Reading a nanobody interface on a WYL domain-containing protein

The target is a WYL domain-containing protein from Pseudomonadota, possibly just one domain of it: MRLKAWVASESPSRLTHPDLDVLASVTRAIHQECPLGIEYHSISSGLSDREIVPFALIDNGLRWHVRAFDRKSQEFRDFVITCIKQPMVLKGMPVAPHEVSDQDIQWTRILELDLVPHPDQPHPEISEMDYGMERGMLKMKLRAAMAGYILRKWSVDCSPTHKLNGPEHRLWLRNHLVLYGVRSAVLAPGYESREPVEPEQDCD

The starting design is a 113-residue nanobody: QVQLQESGGGLVQPGGSLRLSCAASGTTFNSHLMGWYRQAPGKERELVASIVIIDLKEYAESVEGRFTISRDNVKNTLYLQMNSLKPEDTAMYYCRDVVHKSWGQGTQVTVSS

Residues are numbered sequentially along each chain, not by an antibody scheme. All structures and binding effects described here come from a prediction model, and none is a laboratory measurement.

The nanobody starts out lying across a mix of helices and strands. Its Leu33, Tyr37, Leu47 and Ser50 gather around target His31, at the end of a helix. In CDR2, Leu56 and Glu58 follow that helix, while Val52, Ile53 and Ile54 join CDR1's His32 over the target's strand residues Leu57 and Trp64. CDR3 reaches target Glu33, Ser101, Asp102 and Trp107. Each design is compared with the reference, the best design so far, and mutations always refer to the nanobody.

What does F29T do in CDR1?

Prediction: It is predicted to impair binding. Phe29 only grazes target Lys141, yet with threonine the model finds no reliable placement for the nanobody. So light a contact does not explain the loss, though the ring might also support its own loop.

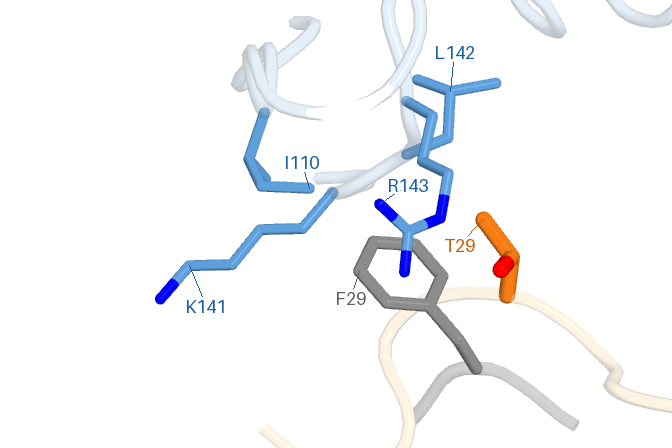
F29T near target Ile110, Lys141, Leu142 and Arg143, with the old side chain gray, the new one orange and target residues blue. Here and below, any dashes link polar atoms that lie close in one sampled model; a bond that most other predictions lack is treated as absent in the text.

How do V52H and E58W in CDR2 fare together with R96A in CDR3?

Prediction: This design is far less likely to bind, by the model, and has no dependable pose. In the reference, Val52 rests on target Leu57, Glu58 forms a salt bridge with target Arg28, and Arg96 forms one with target Glu33. Removing those charges while adding bulk is plausibly costly, but no single mutation can be blamed.

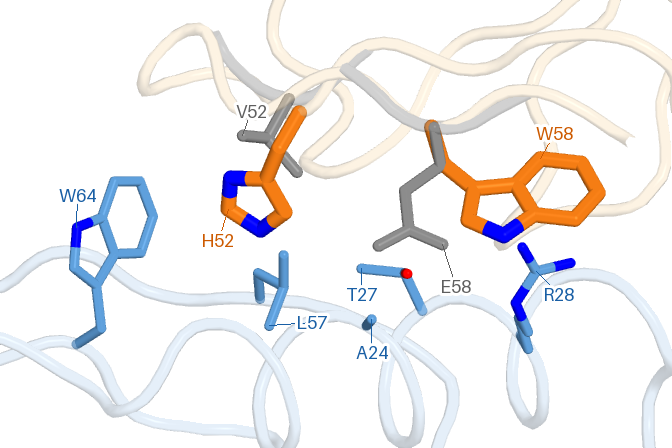
E58W and V52H, laid onto the reference pose, near target Ala24, Thr27, Arg28, Leu57 and Trp64.

What follows from S50D and L56W in CDR2?

Prediction: The pair is predicted to diminish binding sharply, leaving the pose uncertain. Ser50 sits against target His31, and Leu56 against target Leu20 and Leu23. Aspartate may bury a charge and tryptophan may be too large; either or both could be responsible.

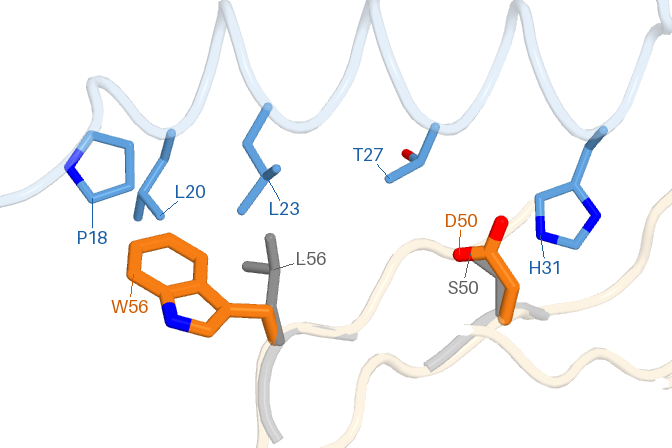
L56W and S50D, laid onto the reference pose, near target Pro18, Leu20, Leu23, Thr27 and His31.

What happens with I53L and L56F in CDR2?

Prediction: Together they are predicted to improve binding, and this design becomes the reference. Leu53 meets target Trp64 as isoleucine did. Phe56 keeps target Leu20 and Leu23 and adds Ala24, so its flat ring may cover this nonpolar helix face more fully. The pose also shifts, letting the nanobody's Ser50 hydrogen-bond to target His31 and its Val98 lean on target Ile30. The credit belongs to the pair.

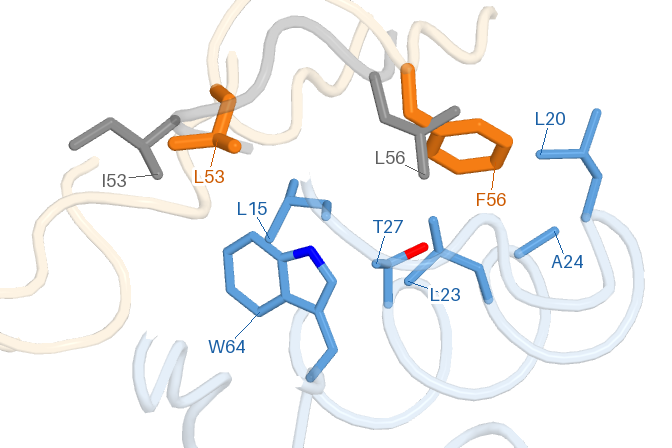
L56F and I53L near target Leu20, Leu23, Ala24 and Trp64.

What does L33Y do in CDR1?

Prediction: A large drop in binding is predicted, and the model cannot settle on a pose. Leu33 nestles among target Thr27, Ile30 and His31. That space probably cannot take a longer, rigid ring with a polar tip.

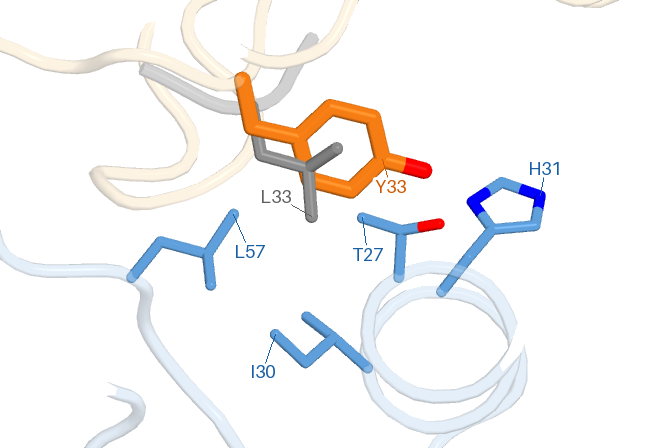
L33Y near target Thr27, Ile30, His31 and Leu57.

How does H100N fare in CDR3?

Prediction: It is predicted to boost binding, and is carried into the new reference. His100 only brushes target Arg143, whereas Asn100 hydrogen-bonds to it. The amide oxygen is a good acceptor for arginine, which likely accounts for the gain.

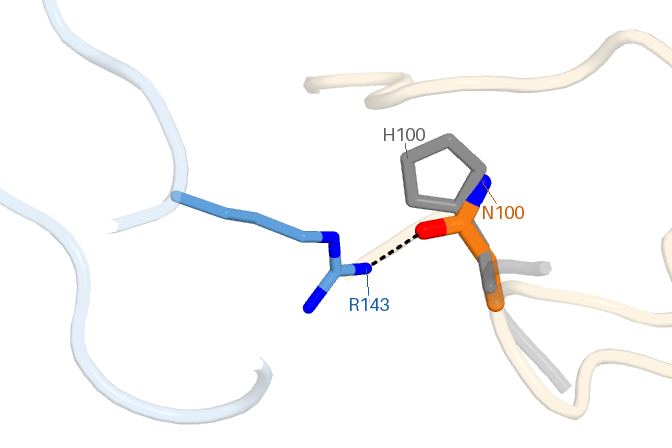
H100N beside target Arg143.

What follows from I54F in CDR2?

Prediction: Binding is predicted to stay about the same, so the reference stands. In the present pose, neither isoleucine nor phenylalanine at this position keeps a steady hold on the target.

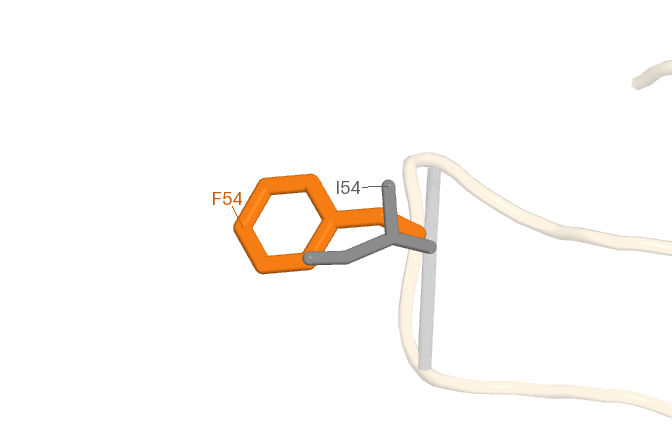
I54F, with no target residue close enough to be drawn.

What happens with S31G in CDR1?

Prediction: The design is less likely to bind, by the model. Neither Ser31 nor the glycine has a lasting target contact, but the pose moves: the nanobody's His32 leaves target Trp64, and its Val99 leaves target Ala56. Glycine may loosen the loop, an indirect cost.

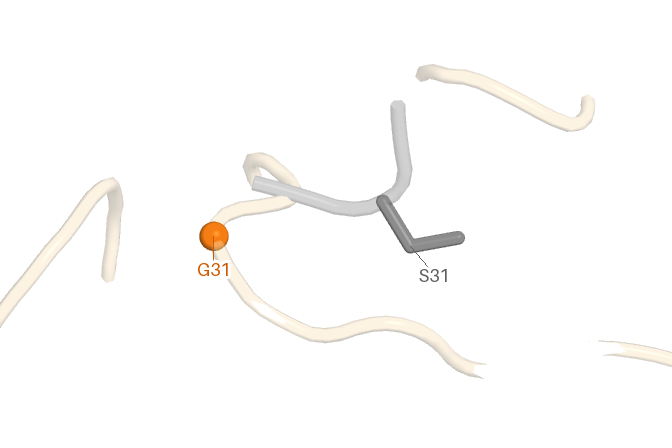
S31G, with the old binder laid onto the new pose and no target residue close enough to be drawn.

What does V98A do in CDR3?

Prediction: The mutation is predicted to diminish binding. Val98 packs against target Ile30, which the shorter alanine hardly reaches. As the pose shifts, the nanobody's Phe56 gains target Thr27, but its His32 loses target Trp64, its Tyr37 stops packing on target His31, and its Arg96 loses a hydrogen bond to that histidine's backbone. Valine's bulk seems to help seat the surrounding interface.

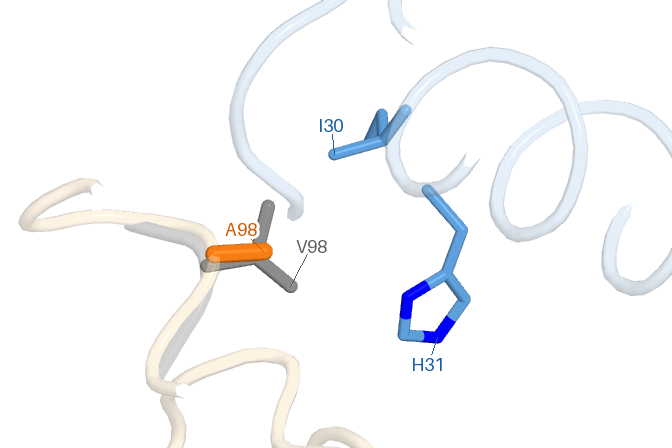
V98A beside target Ile30 and His31.

How do S31G, I54F and V98A fare in combination?

Prediction: They are predicted to impair binding severely. Gly31 makes no steady contact, Ala98 nearly lets go of target Ile30, and Phe54 merely skims target Arg14, Asp59 and Trp64. The nanobody's Leu53 gains target Leu57, but its His32 and Val99 lose the same contacts as with S31G alone. The separate costs of S31G and V98A appear to accumulate.

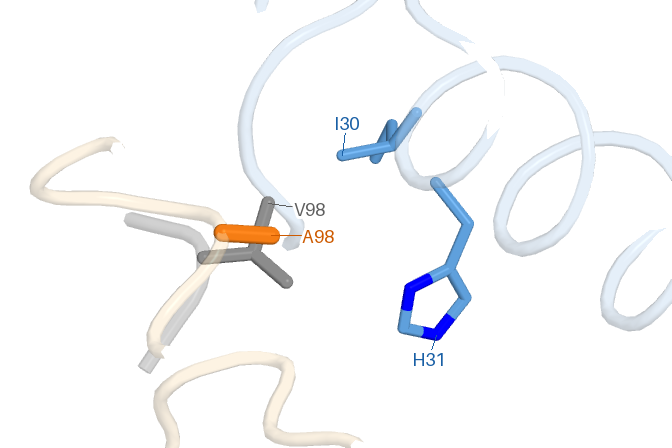
V98A within the combined design, beside target Ile30 and His31.

What follows from V52T in CDR2?

Prediction: By the model, this design is less likely to bind. Threonine rests on target Leu57 as valine does, and the shifted pose even lets the nanobody's His32 hydrogen-bond to the backbone of that leucine and its Ile54 meet target Trp64. These contacts do not explain the decline. A hydroxyl in place of a methyl may be unwelcome in nonpolar surroundings.

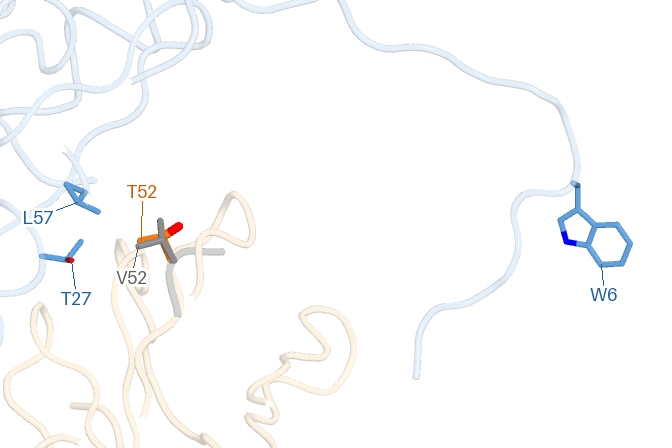
V52T near target Trp6, Thr27 and Leu57.

What happens with F29S in CDR1 and L53I in CDR2?

Prediction: The pair is predicted to impair binding. In the current reference, Phe29 lies against target Ile110, Lys141 and Leu142, and serine gives up that patch. Ile53 retains leucine's contact with target Trp64 as the pose shifts. Losing the ring is the likelier cause, in line with F29T, though this design does not isolate it.

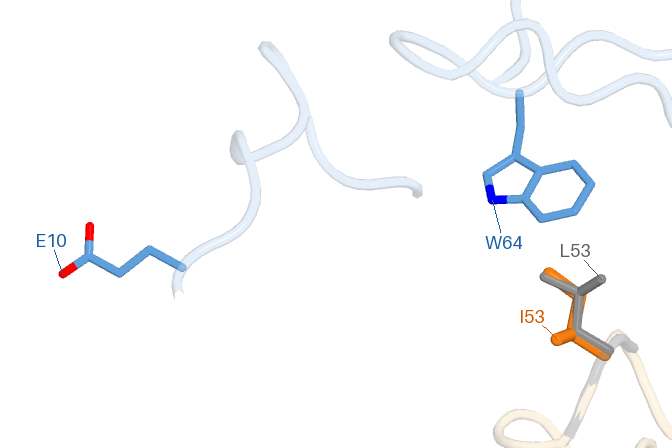
L53I near target Glu10 and Trp64.

What do S31G and I54F do together?

Prediction: Diminished binding is predicted. Gly31 again has no steady partner, and Phe54 only grazes target Asp59 and Trp64. The nanobody's His32 and Val99 slip off target Trp64 and Ala56, respectively. This resembles S31G alone, suggesting that phenylalanine does not compensate for the glycine.

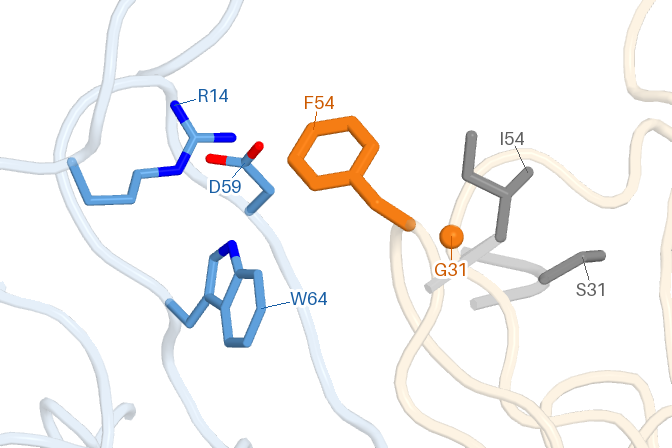
I54F and S31G, with the old binder laid onto the new pose, near target Arg14, Asp59 and Trp64.

How do L53I and I54F in CDR2 fare with V99T in CDR3?

Prediction: Predicted binding is essentially unchanged, and the reference stays. In a shifted pose, Ile53 reaches target Leu23 and Leu57 as well as Trp64, and the previously idle position 54 now packs on target His17, Pro18 and Trp64. However, Thr99 keeps target Trp107 but loses Ala56, and the nanobody's His32 leaves target Trp64. Gains and losses may cancel.

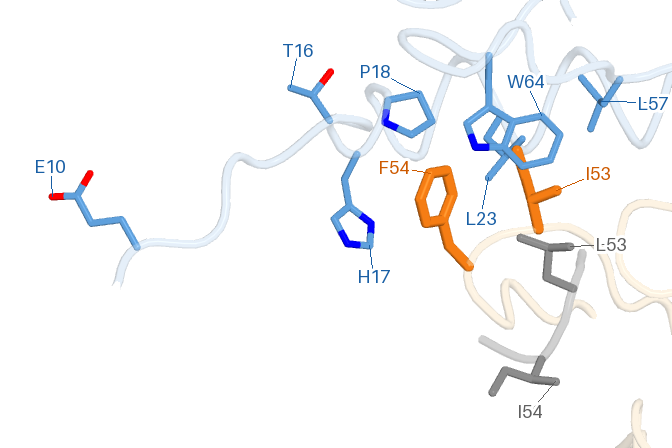
L53I and I54F near target His17, Pro18, Leu23, Leu57 and Trp64.

What follows from H32N in CDR1 with L53I and I54F in CDR2?

Prediction: The combination is predicted to improve binding and becomes the reference. His32 packed on target Leu57 and Trp64; the smaller Asn32 instead hydrogen-bonds to the backbone of that leucine. Ile53 and Phe54 make the same broad contacts as in the preceding design, while Val99 holds target Ala56. As the pose shifts, the nanobody's Val52 trades target Leu57 for Leu23, its Val98 adds target His31, and its Glu58 loses a hydrogen bond to target Thr27. Asparagine may suit this arrangement, but the preceding design also differs at position 99, so H32N cannot take sole credit.

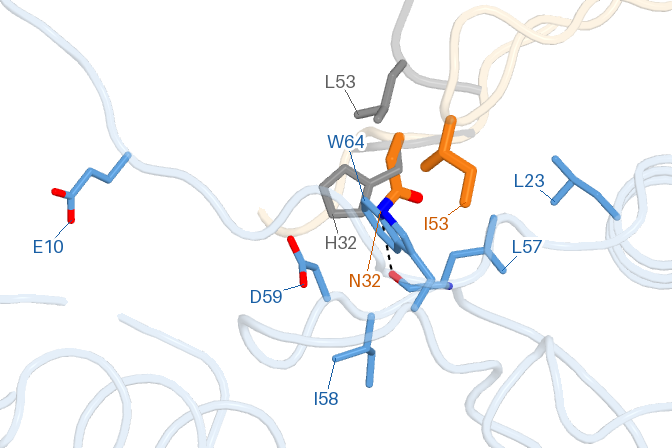
L53I and H32N near target Leu23, Leu57, Ile58, Asp59 and Trp64.

This last design is the best overall. It carries H32N, I54F, L56F and H100N, with position 53 back to isoleucine. Its interface is confidently modelled, and it is predicted to bind far better than the start.

Its sequence is: QVQLQESGGGLVQPGGSLRLSCAASGTTFNSNLMGWYRQAPGKERELVASIVIFDFKEYAESVEGRFTISRDNVKNTLYLQMNSLKPEDTAMYYCRDVVNKSWGQGTQVTVSS

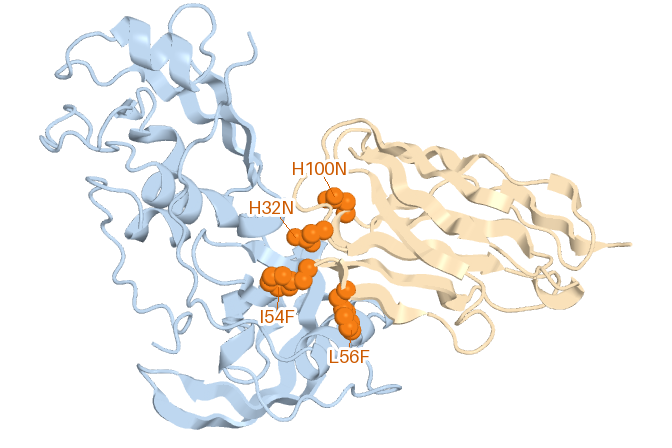
The whole final complex, with the target pale blue, the nanobody pale orange and side chains that differ from the start as orange spheres.

The predictions favor nonpolar coverage of the target's helix and neighboring strands. On the nanobody, that means Phe56 over target Leu20, Leu23 and Ala24, Val52 on target Leu23, and Leu33 and Val98 against target Ile30 and His31. Phe29 covers target Ile110, Lys141 and Leu142, and Val99 meets target Ala56 and Trp107. Ile53 and Phe54 around target Trp64 are favored in company with Asn32, which bonds to the backbone of target Leu57.

Among polar contacts, the model favors the nanobody's Asn100 facing target Arg143. The best design also keeps Tyr37 and Ser50 hydrogen-bonded to target His31, and pairs Glu58, Arg96 and Lys101 with target Arg28, Glu33 and Asp102, respectively, although none of these was tested alone.

The predictions argue against small polar residues at nanobody position 29, glycine at 31, tyrosine at 33, threonine at 52 and alanine at 98. They also disfavor S50D with L56W, and V52H with E58W and R96A, combinations that add bulk and alter charge along the interface.